Q: What is the target, and where does the binder sit?

A: It is a bacterial 4-hydroxyphenylpyruvate dioxygenase from the Terrabacteria group. The site is largely helical, bordered by loops and strands. Every structure and outcome here is a computed prediction, not a measurement.

Q: The target sequence is: MRENMISIINKLNKQEIEDIDYIELYVGNAKQSAYFYSRILGLKIVAYSGLETGDRDRTSYVLKKGNTCIVVSSSHFNEHPISQFVKKRGDGVKDIAFRVNDVDEIYENAVSNGARSIQPPYEESDKYGTVKKAIVGTLGDLTHTIVEKKDYRGVFFPGYKSIDNGSFQENNGISRIDHLAICVDNMPAWVSFYDNVFGFKLLKAFKKDEVSSSNSALMTKVMQNGTEQVKLPIVEPAEGDKKSQIEEFLEYNKGPGIQHIALLTDDILETVKKMNENGIDFLYTPETYYQMLPKRVGKIDESIEELQKYKILVDKDDEGYLLQIFAQPIQDRPTLFFEVIQRKGSRGFGNGNIKALFEAVEREQEKRGNL

The 72-residue minibinder starts as: SDEAETRAQRRLLSYVRDPGQEDKAIEMLRGMTTDELKVISNALMMALIYADVDVKAYSRAAELVQDEIASR

Backbone model:
Amino acid sequence: MRENMISIINKLNKQEIEDIDYIELYVGNAKQSAYFYSRILGLKIVAYSGLETGDRDRTSYVLKKGNTCIVVSSSHFNEHPISQFVKKRGDGVKDIAFRVNDVDEIYENAVSNGARSIQPPYEESDKYGTVKKAIVGTLGDLTHTIVEKKDYRGVFFPGYKSIDNGSFQENNGISRIDHLAICVDNMPAWVSFYDNVFGFKLLKAFKKDEVSSSNSALMTKVMQNGTEQVKLPIVEPAEGDKKSQIEEFLEYNKGPGIQHIALLTDDILETVKKMNENGIDFLYTPETYYQMLPKRVGKIDESIEELQKYKILVDKDDEGYLLQIFAQPIQDRPTLFFEVIQRKGSRGFGNGNIKALFEAVEREQEKRGNL
Amino acid sequence: SDEAETRAQRRLLSYVRDPGQEDKAIEMLRGMTTDELKVISNALMMALIYADVDVKAYSRAAELVQDEIASR
């Protein structure tokens, strides 16, 4: 018994990505973006790095709610890599940080299996302790910072100052990042990358013959890590009747990148209501969807009338059900957007909603003249 | 060995480029060890990401290798 338990603990500690530690967005103006994202997502601005903290090149704000941590960064120098990223791609996700127990082992395995090294393991320290980090490249200009922060007690990382702007964090039910959807032009390569480099495994695959008929313009494989806390749907364009929203993303993002950030909530009706009150609208779902919903999913705890009011979709599987919705685009480029999801037993990704979600995004694509 | 794996990769790509020979690709992969499949998977991945290759053929080959690994 004891030897078996020790072996399990050692295995978990030695070679495992625990969770997403943070995501970082590169933006044109970090101060304005921090205010915007804090307002629309109900996240609290908790930390800052910039001129006042001795960073001559970049400004960063850290936004948190529960286990959700989003960093927004900009640079006031045109030639800085942040500014060049934004010039090329617009505002977007630069980094998905993995929290780990052993940076050296994760980094060494990643590079030996083909990841591009950006920054070998190094430590940073201040009066709150020490953190260890490494950075590897992945698709496009996206990176993964690999982070070890066992006993660090600072607000974020060394170099960040705690801030209190007097606002309350809104209690809207958002608790963590549920998944990050990745648009690529070559899904098999990147499925292999996350398996070989980080040990992710295929959780689900969606093909034309498993979704609705000829309207499925997506090929998706969901990669999941060993703790099941990190989920990466990898999506590529598929042949179909219509040029896909994925091709639009690749065109305007100038290559692969993060298409959407899905935020997990424990009360999607409350979350959507509050986000709507804070100025965010959601993609339209027609009345006919809700007329057919009881037949498709049977009994659920939520009122169909309220779900329809807030345009919330439902998908049921053999484990339970989930509720989900896509927010209206908040970027001028048709690139990054947000999803809100609540899970009531289901570990799925809304297979039964693929047609409705695809059509909702397609209506936006049509409004842009990009269909 | 590197030479044996290079020959296997080249043969796999040859089969994948010919629609009538994809069953031979699948049969070949079934005869390989999981370790050999992982080496080929990594090589195909590296080529797709870092080299200028026939994306259609390499992607299909990578998919078949991943499907075989997943089935074990």

Call the best design so far the baseline. True or false: the binder substitution Ile49→Tyr leaves binding about the same?

A: False; predicted binding is far worse. Ile49, on binder helix 3, rests against the target's Trp190 and Phe193. With tyrosine, the binder cannot be placed reliably, perhaps because the larger, polar-tipped ring fits this hydrophobic patch poorly.

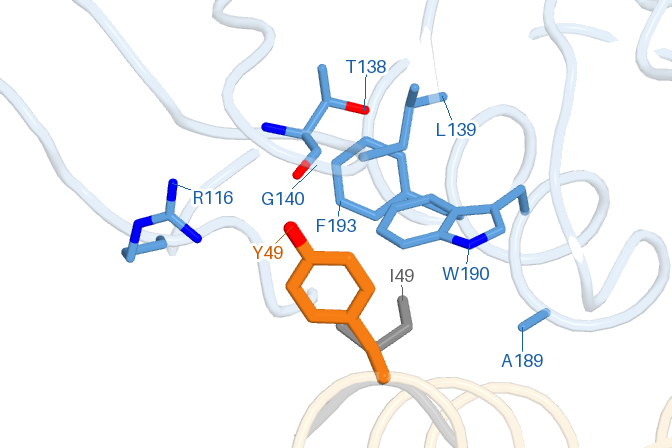
Ile49→Tyr laid onto the earlier pose, with the old side chain gray, the new one orange and target residues, including Trp190 and Phe193, blue. Each close-up shows one of several predicted models, with close polar atoms joined by dashes; only those that persist from model to model count as bonds in the text.

Q: Do Ser41→Asp and Gln66→Lys make the binder stick better?

A: No, they make modelled binding much worse. Both original residues only graze the target. Asp41 hydrogen-bonds to the target's Ser192 and Asn196, while Lys66, on helix 4, meets Ser192 and forms a salt bridge with Asp195. Stripping water from these charges may cost more than the new bonds repay.

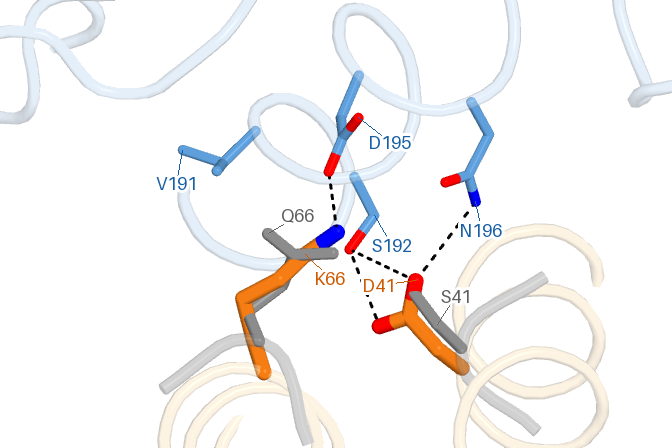
Ser41→Asp and Gln66→Lys, with target Ser192, Asp195 and Asn196.

Q: Up, down or flat: binding after Ala70→Phe?

A: Up, in the prediction, and this becomes the baseline. Ala70, on helix 4, has no lasting target contact, whereas phenylalanine reaches the target's Val191, Asp195, Leu202 and Met223. Covering this mostly nonpolar patch probably explains the gain. Meanwhile, binder Ile49 shifts from target Trp190 and Phe193 to Leu139.

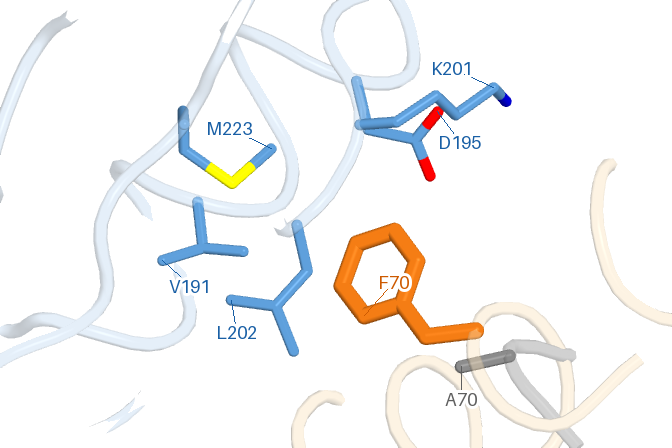
Ala70→Phe, with target Val191, Asp195, Leu202 and Met223.

Q: How would you sort Glu63→Leu: stronger binder, weaker binder or no change?

A: Weaker, as computed. Either side chain lies against target Pro188, and binder Gln66 gains a hydrogen bond to target Lys221, so the contacts do not explain the decline.

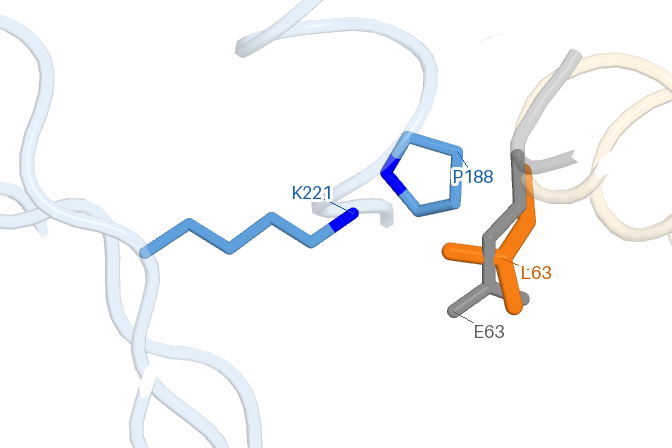
Glu63→Leu, with target Pro188 and Lys221.

Q: Agree or disagree: Ile49→Leu with Ser59→Glu beats the baseline?

A: Disagree; it is predicted to bind far worse. Position 49 still touches target Leu139, and Glu59 keeps serine's hydrogen bond to target Asn186 and its contact with Pro188. Altered branching at 49 or added charge at 59 could be responsible, but this trial cannot separate them.

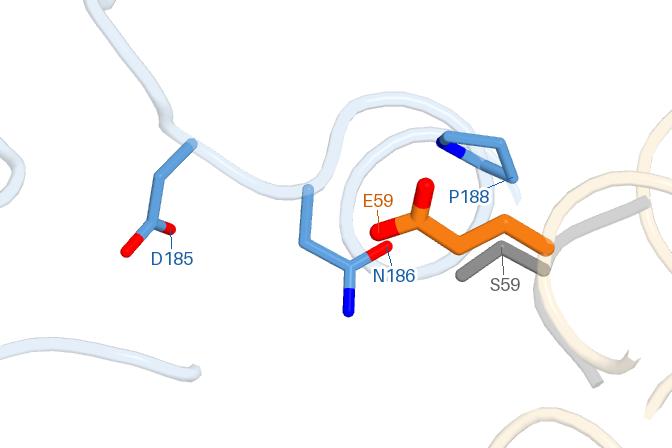
Ser59→Glu, with target Asp185, Asn186 and Pro188.

Q: Were the binder to carry Ser41→Gln and Ile49→Val, how would it fare?

A: It is expected to do worse than the baseline. The longer Gln41 hydrogen-bonds to target Asp195 and Asn196, and Val49 stays against target Leu139. Despite some new contacts elsewhere, binder Asn42 loses its bond to the backbone of target Asn113, and binder Met46 leaves target Gly114. Helix 3 may be trading away more useful contacts than it gains.

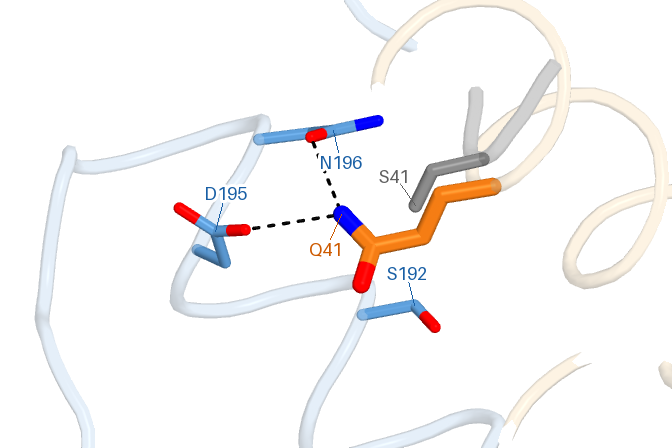
Ser41→Gln, with target Ser192, Asp195 and Asn196.

Q: True or false: with Phe70 present, the Ile49→Tyr variant and the baseline bind about equally?

A: False; modelled binding is again far worse. Tyrosine touches target Leu139 just as isoleucine does, so the difficulty may lie in its shape or hydroxyl group.

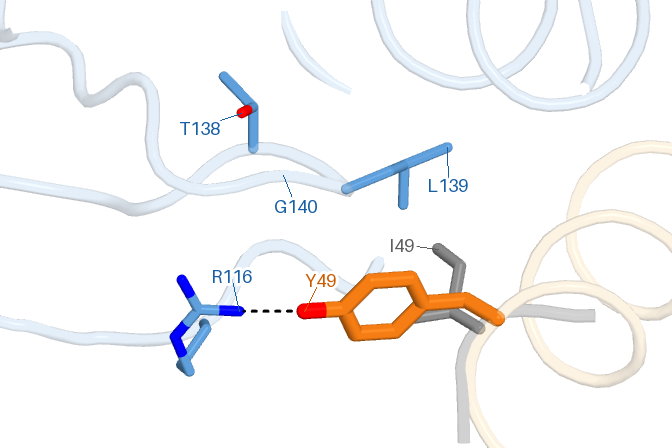
Ile49→Tyr, with target Arg116, Thr138, Leu139 and Gly140.

Q: Does pairing Gln66→Arg with Phe70→Ala improve binding?

A: No, predicted binding falls steeply. In the baseline, Gln66 hydrogen-bonds to target Ser192 and the Pro188 backbone, while Phe70 covers the patch around target Leu202. The variant has no dependable placement. Losing the ring plausibly hurts, though arginine may contribute too.

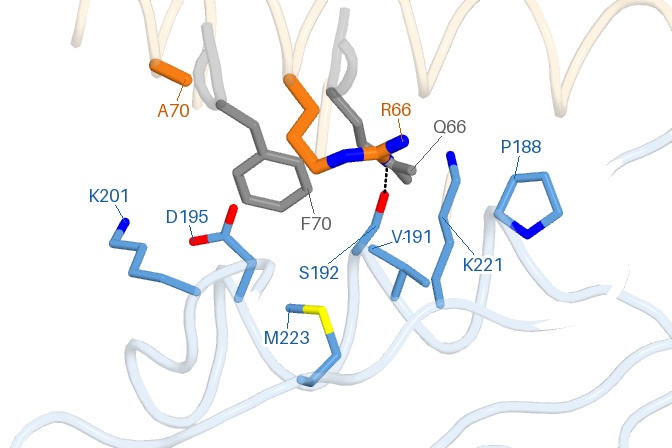
Gln66→Arg and Phe70→Ala, with target Pro188, Val191, Ser192 and Met223.

Q: After Asn42→Leu and Ile49→Val, is binding up, down or flat?

A: Down, as modelled. Leu42 still meets target Asn113, but its side chain cannot make asparagine's hydrogen bond to that backbone. Val49 keeps the contact with target Leu139 while offering less surface. Either could account for the loss.

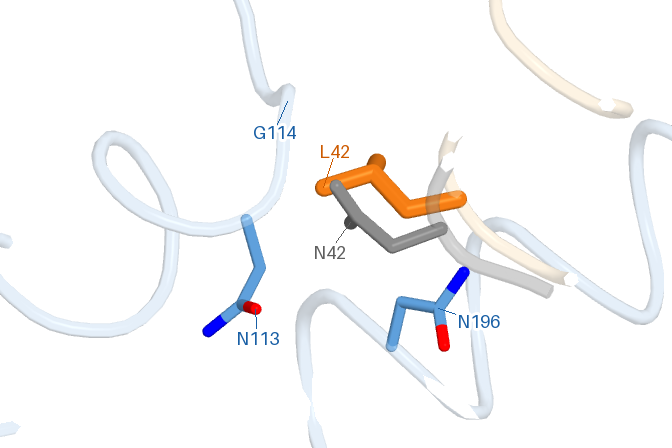
Asn42→Leu, with target Asn113, Gly114 and Asn196.

Q: Which bin suits Thr34→Asp with Phe70→Met: stronger, weaker or unchanged?

A: Stronger, by prediction, and both enter the baseline. Position 34 has no stable target contact before or after, and of phenylalanine's partners, methionine keeps only Leu202. However, binder Ile49 returns to target Trp190 and Phe193, and binder Lys38 is no longer near the like charge of target Lys201. These indirect shifts may help, but neither substitution can be credited alone.

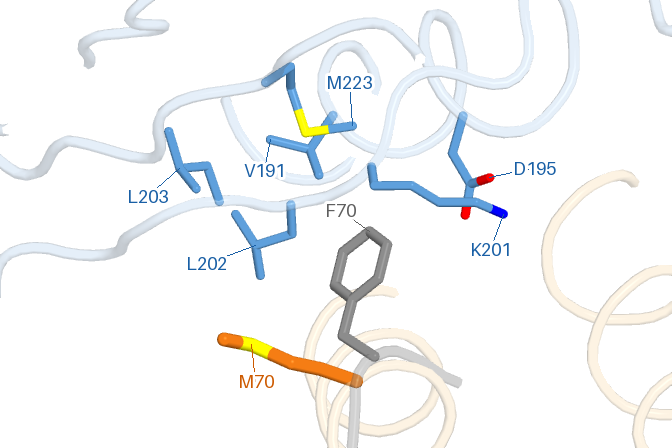
Phe70→Met, with target Val191, Lys201, Leu202 and Met223.

Q: Suppose I claim that Ala8→Phe with Tyr50→Asn makes a better binder. Do you agree?

A: I disagree; computed binding is much worse. Position 8, on helix 1, stays out of the interface. Tyr50 hydrogen-bonds to the backbone of target Gly114 and Arg116, whereas Asn50 loses touch, probably being too short. Binder Ile49 also slips back to target Leu139. An indirect effect of Phe8 remains possible.

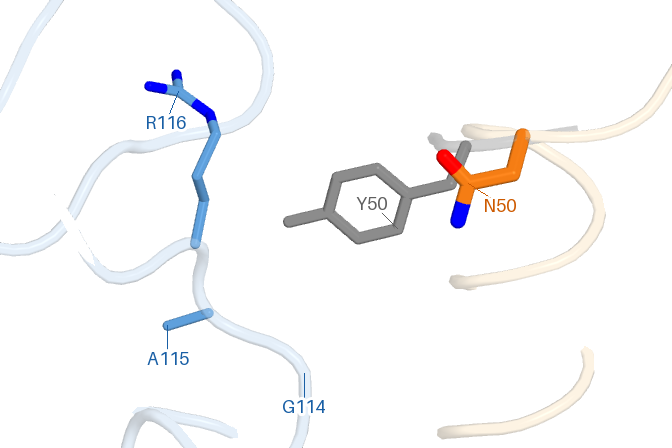
Tyr50→Asn, with target Gly114, Ala115 and Arg116.

Q: How would a binder carrying Asn42→Leu and Glu63→Asp compare with the baseline?

A: Likely worse, according to the prediction. Glu63 only brushes the target, while Asp63 forms a salt bridge with target Lys221, as does binder Asp67. Yet the binder's bonds from positions 42 and 50 to the backbone of target Asn113 and Arg116 disappear, and its Ile49 leaves the aromatic pair. Those losses may outweigh the salt bridges.

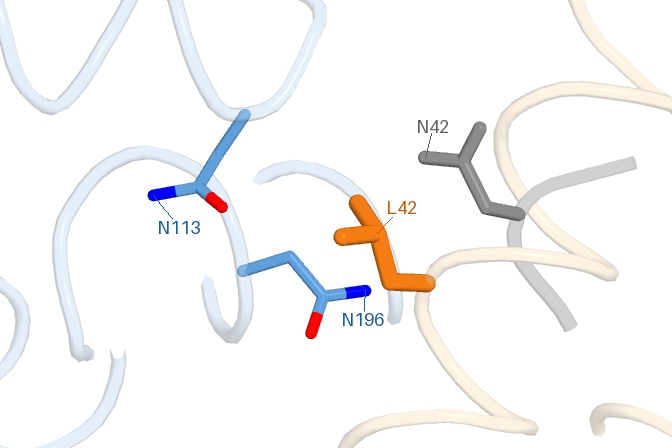
Asn42→Leu, with target Asn113 and Asn196.

Q: True or false: Gln66→Asn with Met70→Phe binds about as well as the baseline?

A: False; it is predicted to bind better, and both are kept. Asn66 gives up glutamine's contacts with target Val191 and Lys221 but retains the bonds to Ser192 and the Pro188 backbone. Phe70 extends beyond target Leu202 to Val191, Asp195, Lys201 and Met223, and binder Asp67 pairs with target Lys221. The shorter amide and broad ring may suit each other, though their separate effects are unknown.

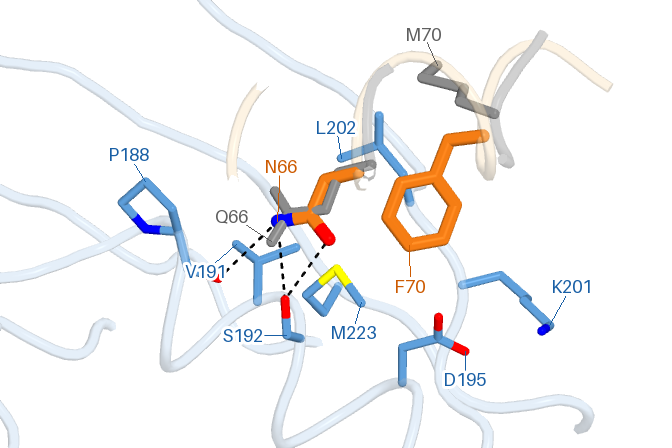
Gln66→Asn and Met70→Phe, with target Pro188, Ser192, Leu202 and Met223.

Q: Which design is best overall?

A: That one, which carries Thr34→Asp, Gln66→Asn and Ala70→Phe and is predicted to bind far better than the start. Its sequence is: SDEAETRAQRRLLSYVRDPGQEDKAIEMLRGMTDDELKVISNALMMALIYADVDVKAYSRAAELVNDEIFSR

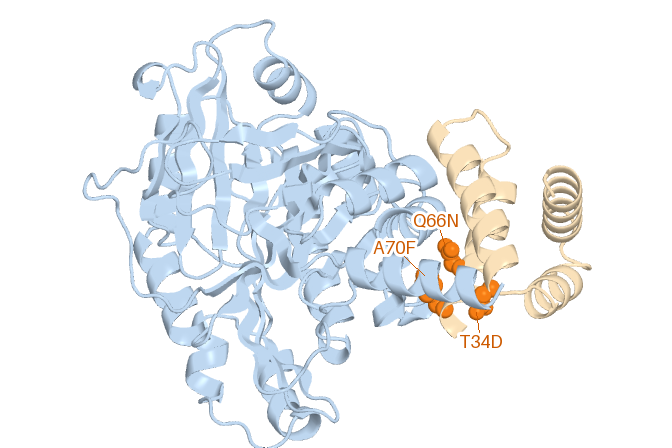
The final complex, with the target pale blue, the binder pale orange and the side chains changed from the start as orange spheres.

Q: What does this target want from a binder?

A: On binder helix 3, the predictions favor hydrophobic Met45 and Ile49 against the surface around target Phe193, with Asn42 and Tyr50 hydrogen-bonding to the target backbone at Asn113 and Gly114. On helix 4, they favor Ser59 beside target Asn186, a neutral amide at 66 for target Pro188 and Ser192, and a large hydrophobic side chain at 70 over target Leu202.

They disfavor tyrosine at binder position 49 and leucine at 63. Other replacements at 49, positive charge at 66 and the substitutions at 41, 42, 50 and 59 also fare poorly, though only paired trials support those cautions. Extra salt bridges are no guarantee of better predicted binding.